# Nanobody design against the activator of photopigment and puc expression

The target was the activator of photopigment and puc expression from Hyphomicrobiales, possibly a single domain of that protein.

Target sequence: MYRLFYMSTARRDLEKAEVNRMLAAAALKNSLMGITGAIGYDGERFAQILEGDKNDVTGLMETIRADNRHSGIVIIAEKTVERRIYEGWGMKHMDSLIFDDFESAMADA

Starting nanobody (VHH, 114 residues): QVQLVESGGGLVQAEGSLRLSCLVSGDVFNLNLVGWYRQAPGKQREFVARIIGSSGIKYADSVRGRFTISKDNSKKTLYLQMGSLQPEDTAVYYCRLLDFDDYWGQGTQVTVSS

Predicted complex (target, then binder):
Amino acid sequence: MYRLFYMSTARRDLEKAEVNRMLAAAALKNSLMGITGAIGYDGERFAQILEGDKNDVTGLMETIRADNRHSGIVIIAEKTVERRIYEGWGMKHMDSLIFDDFESAMADA
Amino acid sequence: QVQLVESGGGLVQAEGSLRLSCLVSGDVFNLNLVGWYRQAPGKQREFVARIIGSSGIKYADSVRGRFTISKDNSKKTLYLQMGSLQPEDTAVYYCRLLDFDDYWGQGTQVTVSS
Repeated sequence: MYRLFYMSTARRDLEKAEVNRMLAAAALKNSLMGITGAIGYDGERFAQILEGDKNDVTGLMETIRADNRHSGIVIIAEKTVERRIYEGWGMKHMDSLIFDDFESAMADA
Repeated sequence: QVQLVESGGGLVQAEGSLRLSCLVSGDVFNLNLVGWYRQAPGKQREFVARIIGSSGIKYADSVRGRFTISKDNSKKTLYLQMGSLQPEDTAVYYCRLLDFDDYWGQGTQVTVSS
């Protein structure tokens, strides 16, 4: 099992409704791919944790890097883990971007 | 408008091989999340294999070791190499592209005789 945390800069002209549709689509796609995680958005930046098979998460990161709705992607952390912490969540939406919550999630074994 | 067209199906004897192709046409940037599914008569459509990006390859347990999924982004084509075919592999095979929308091909029949 693999866990990856990244942050990125949202495109400045993104509307809230477009962001909401994007997050819903990601949740569905992740569920179909057997990937779990959480995402936060504060109007300027995205923060996301992805969990799954390493090759699957790596493949998904290729598609995320190609997405023009954000830029400046920085991998904050990645690790091999024994279990998911977002089991049952194709993508858990965080109400706000709270960096400490994402850091705590990455500290979990 | 995105369209997926399968080809390469047919009648083959048990232990034989077939190679399926799925040509993707229309306004598609890359084949980032693509796969093969199949549906036997009277059964629900089931997962066969998929690719996420360049590295996220997964197979159903029933085909692992016998089938190989691959793609060529420059040709916009998804492939399924099927080996050691058995009668229970008989089905209509569908390709799927999960882009912004969920796209399916029309299917190609594979029949494996005993």

The site was mostly helical. One stretch of the target, R21 to M33, presented L28, K29, L32 and M33; another, N55 to A66, presented D56, G59, L60, E62 and T63. D67 and R69 lay in a loop. Numbering runs sequentially along each chain, without an antibody scheme.

All structures and binding effects described here were computed, not measured. Each candidate was made from and compared with the template, the best design up to that point. Mutations always refer to the nanobody.

## 1. G56Q and L98V

G56Q in CDR2 with L98V in CDR3 was predicted to be strongly deleterious. G56 had skirted target N55, D56 and G59, while L98 had rested against K29 and L32. The candidate could not be docked reliably. Shortening the leucine may have cost nonpolar contact, but the mutations were not separated.

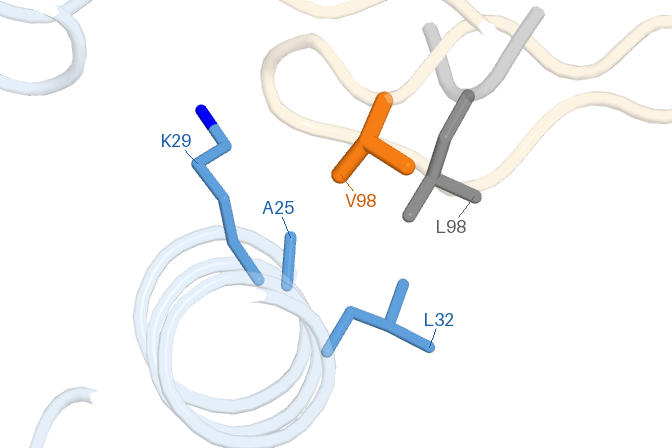
L98V beside target A25, K29 and L32, with the old side chain gray, the new one orange and target residues blue. The close-ups each come from a single predicted structure, whose polar contacts are dashed; only those that persist from model to model count as bonds in the text.

## 2. R50K and L98F

Combining R50K and L98F gave a large predicted loss. In CDR2, R50 had formed a salt bridge with target D56 and a hydrogen bond to the M33 backbone. No dependable complex emerged, leaving open whether the lysine, the bulkier ring at 98 or both were responsible.

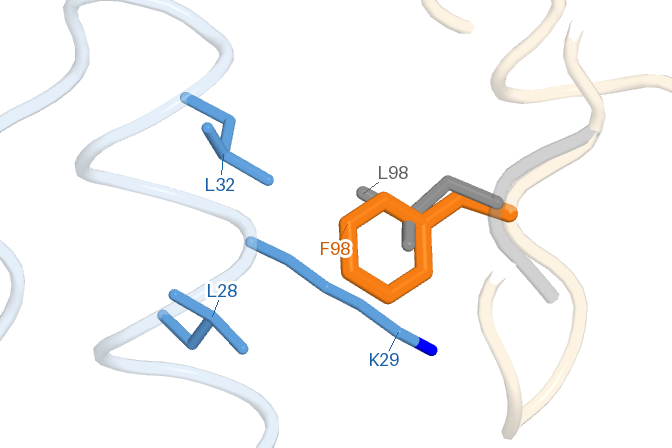
L98F laid onto the template's pose, with target L28, K29 and L32.

## 3. N30S and D101Y

With N30S in CDR1 and D101Y in CDR3, the modelled interface deteriorated sharply. Neither original residue had touched the target consistently, and the candidate's placement was uncertain, so contacts did not explain the result.

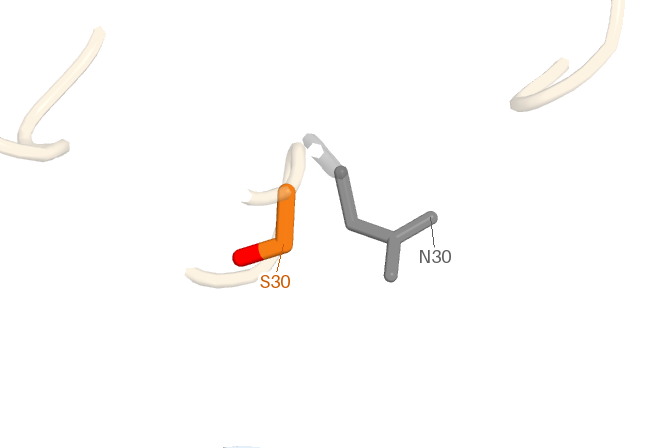
N30S laid onto the template's pose, with no target residue near enough to draw.

## 4. D99K and F100L

The CDR3 pair D99K and F100L was predicted to be deleterious. The backbone of D99 had hydrogen-bonded to target K29, which F100 grazed. No reliable binding mode remained. A new positive charge near K29 may have been unfavorable, although F100L could also have contributed.

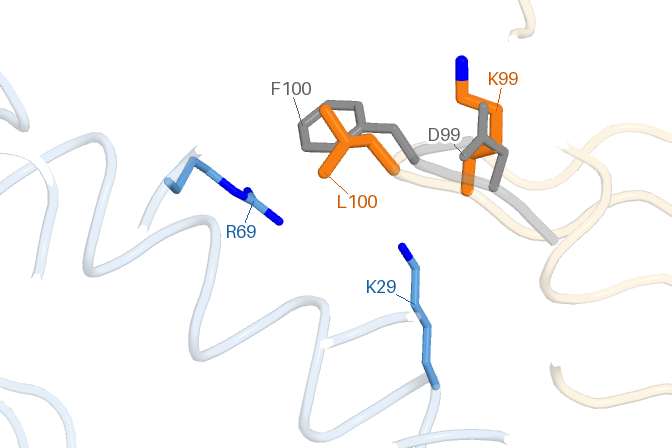
D99K and F100L with target K29 and R69.

## 5. G56D and I57Y

G56D and I57Y, both in CDR2, were predicted to be neutral. The original residues had lain lightly against the area around target D56. The nanobody now adopted a different pose, its new aspartate brushing target R45 and its tyrosine finding no lasting partner. The template was retained.

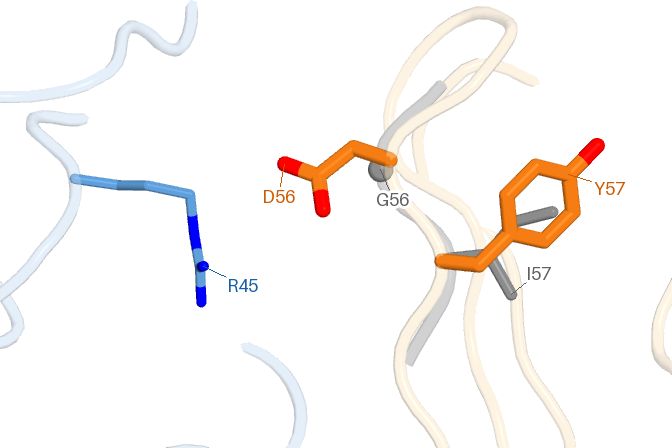
G56D and I57Y near target R45, with the old binder laid onto the new pose.

## 6. L98I

L98I alone produced a large predicted gain. Leucine had contacted target K29 and L32, whereas isoleucine lay against L28 and K29. In CDR1, N32 gained hydrogen bonds to target K29 and T63, and L33 reached target L32, while R50 lost its bond to the M33 backbone. Isoleucine is as large as leucine but branches nearer the backbone, which probably seated the loops better against the helix. This candidate became the template.

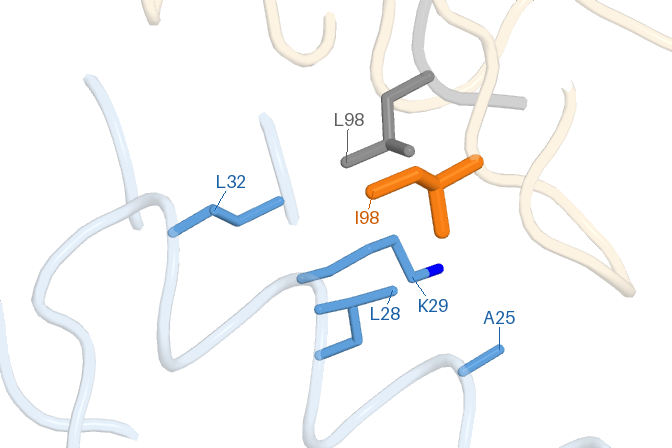
L98I with target A25, L28, K29 and L32.

## 7. N30R

N30R was predicted to be highly deleterious. Asparagine had grazed target A66, but arginine made no consistent contact. The CDR1 contacts gained with L98I disappeared, while R50 regained the M33 backbone and I98 met target L32. This suggested a drift back toward the starting arrangement.

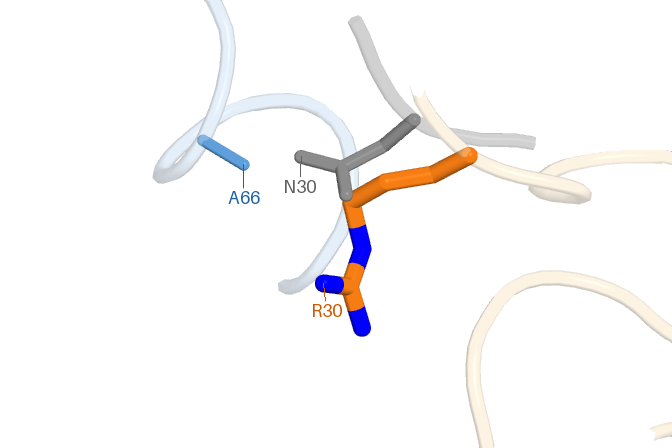
N30R near target A66.

## 8. F29Y and L33R

The CDR1 mutations F29Y and L33R brought a heavy predicted loss. F29 had no regular partner, but L33 had nestled against target K29, L32 and M33. The candidate lacked a trustworthy pose. Arginine plausibly clashed with this largely nonpolar patch and its lysine, though it was not tested alone.

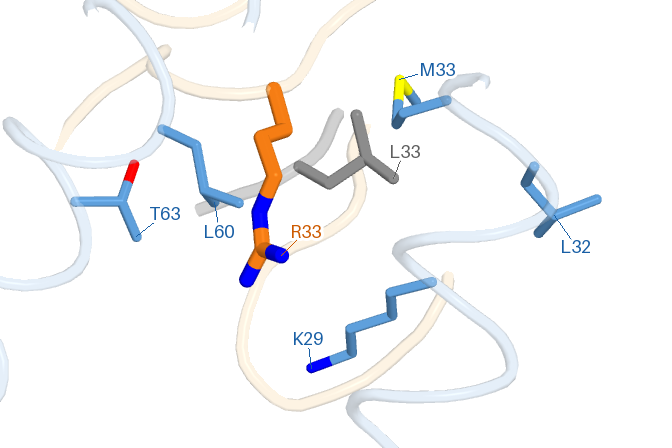
L33R with target K29, L32, M33, L60 and T63.

## 9. S54T and S55G

The modelled interface deteriorated greatly with S54T and S55G in CDR2. S54 had hydrogen-bonded to target E62 through both backbone and side chain, and S55 to the backbone of N55 and G59. The complex became uncertain. Glycine removes a hydroxyl and threonine adds a methyl group, so either could have upset this close polar fit.

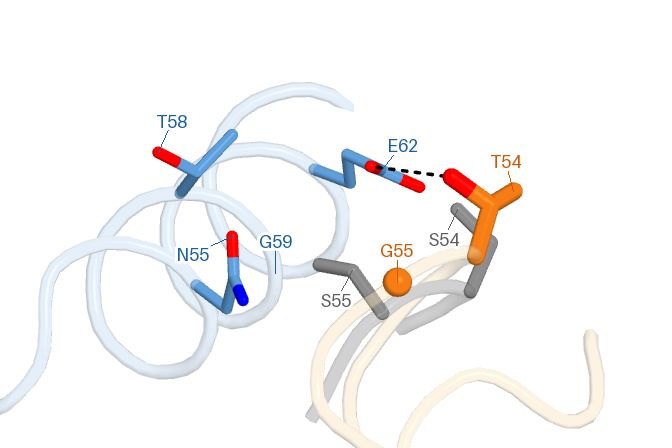
S54T and S55G with target N55, T58, G59 and E62.

## 10. N32S and D99S

Together, N32S and D99S were predicted to be beneficial. S32 gave up the asparagine's hydrogen bonds to target K29 and T63, merely brushing T63. S99 lightly touched K29 as well as A25, which D99 had grazed. Nanobody L31 gained contact with target A66. Smaller side chains may have let CDR1 settle differently, but neither could be credited alone. Both entered the template.

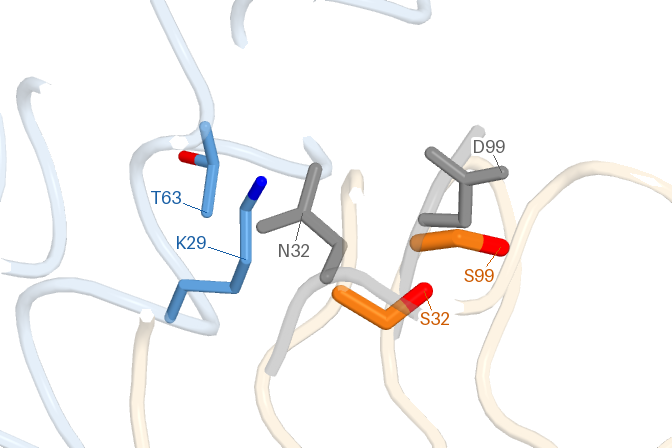
N32S and D99S with target K29 and T63.

## 11. G56S and F100Q

A large predicted loss followed G56S and F100Q. G56 had bordered target N55 and D56, and F100 had leaned on R69. With no dependable model, crowding in CDR2 could not be distinguished from losing the ring's contact with arginine.

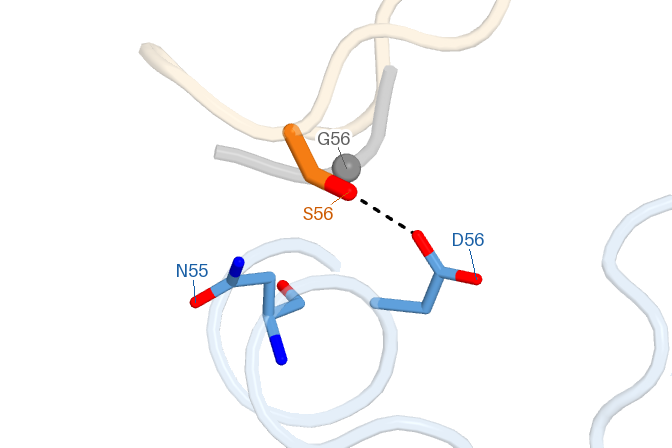
G56S with target N55 and D56.

## 12. G53L and S55Y

G53L with S55Y was predicted to be severely deleterious. G53 had sat close to target G59, E62 and T63, and S55 had bonded to the helix backbone. No convincing docking resulted, probably because bulky side chains did not fit where CDR2 approached so closely.

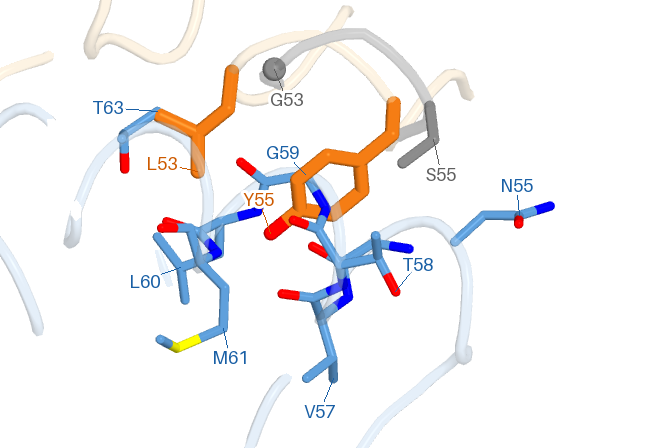
G53L and S55Y laid onto the template's pose, with target residues including N55, G59 and T63.

## 13. S99E and F100Y

S99E and F100Y left the modelled interface essentially unchanged. Where serine had made only light contact, E99 formed salt bridges with target K29 and R69. Y100 kept the ring contact with R69, hydrogen-bonded to it and reached R21. However, E99 approached the like-charged target D67, and nanobody D102 lost contact with L28. These effects may have cancelled, and the template stayed.

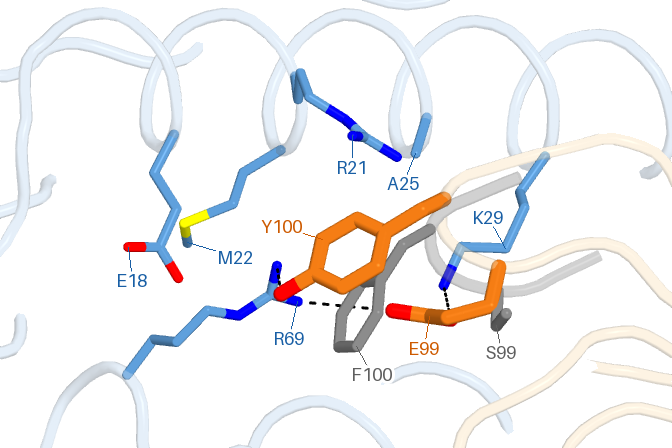
S99E and F100Y with target residues including R21, K29 and R69.

## 14. R50K

On its own, R50K caused a large predicted loss. Arginine had lain against target M33 while pairing with D56, and the lysine candidate could not be placed reliably. Since the charge was preserved, the reach and flat, multi-donor guanidinium group of arginine probably mattered. This could also account for candidate 2.

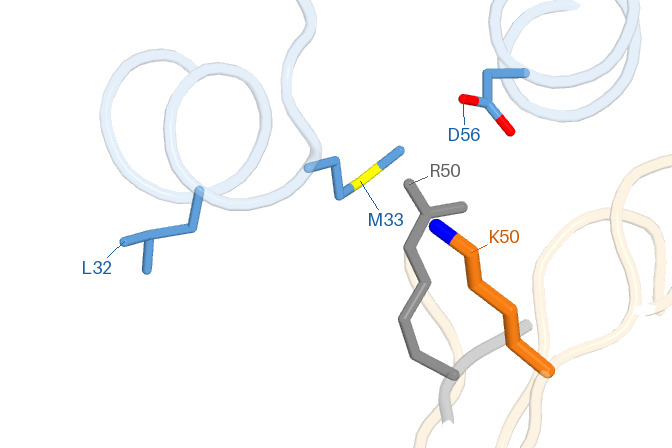
R50K with target L32, M33 and D56.

## 15. N30R and F100D

The modelled interface improved with N30R and F100D. Like the asparagine, R30 only grazed target T63 and A66, while D100 replaced the ring contact on R69 with a salt bridge. That charge pairing was a plausible source of the gain, but F100D was never isolated. N30R had been deleterious alone in an earlier template, so its effect may depend on context. Both were carried forward.

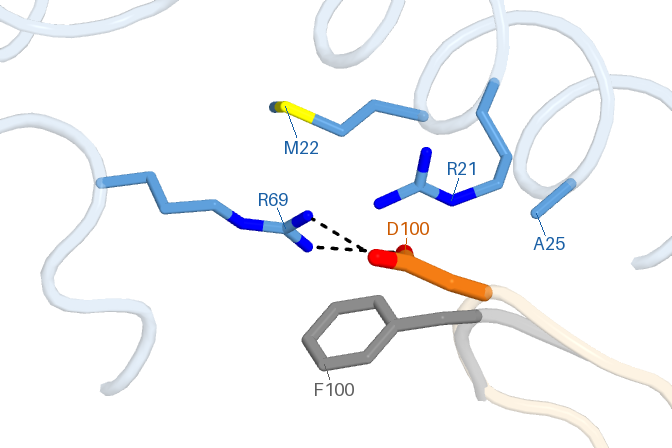
F100D with target R21, M22, A25 and R69.

## 16. D102I

D102I in CDR3 was predicted to be neutral. Aspartate and isoleucine both rested against target L28, so a more hydrophobic side chain offered no evident advantage. The template was kept.

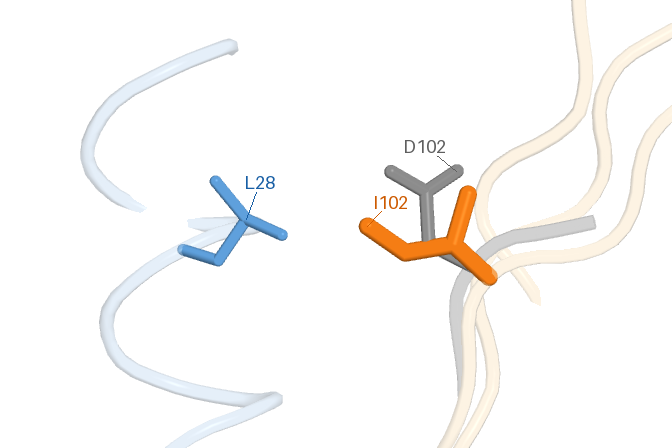
D102I with target L28.

## Resulting design and target preferences

Candidate 15 was the best overall, carrying N30R, N32S, L98I, D99S and F100D. Its interface was modelled with confidence and represented a large predicted gain over the start.

Final sequence: QVQLVESGGGLVQAEGSLRLSCLVSGDVFRLSLVGWYRQAPGKQREFVARIIGSSGIKYADSVRGRFTISKDNSKKTLYLQMGSLQPEDTAVYYCRLISDDDYWGQGTQVTVSS

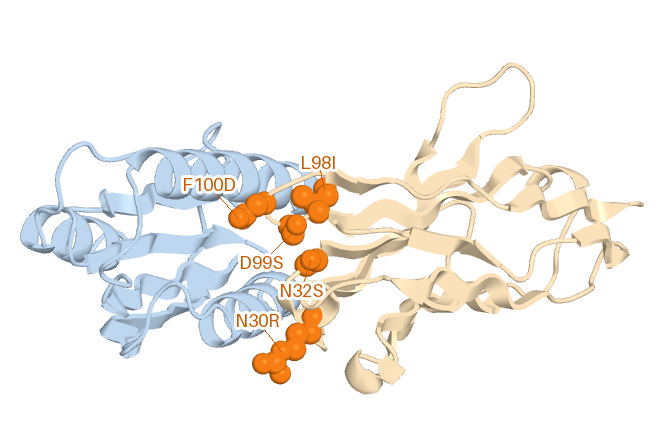
The final complex, with the target pale blue, the nanobody pale orange and the side chains that differ from the start as orange spheres.

The predictions favored aliphatic side chains against the target's L28 to M33 stretch: isoleucine at nanobody position 98, the clearest single gain, and leucine at 33. L31 added contact with target A66, and I52 covered M33, G59, L60 and T63, though neither was varied.

In CDR2, they favored arginine at 50 for target D56, glycine at 53, and serines at 54 and 55 for E62 and the helix backbone. Serines at 32 and 99 were favored as a pair. Aspartate at 100, introduced alongside R30, complemented target R69, while 102 accepted aspartate or isoleucine.

The models argued most directly against lysine at 50. Paired mutations also cautioned against bulk at 53 and 55 and positive charge at 33 or 99. Extra salt bridges and hydrogen bonds did not by themselves ensure a predicted gain.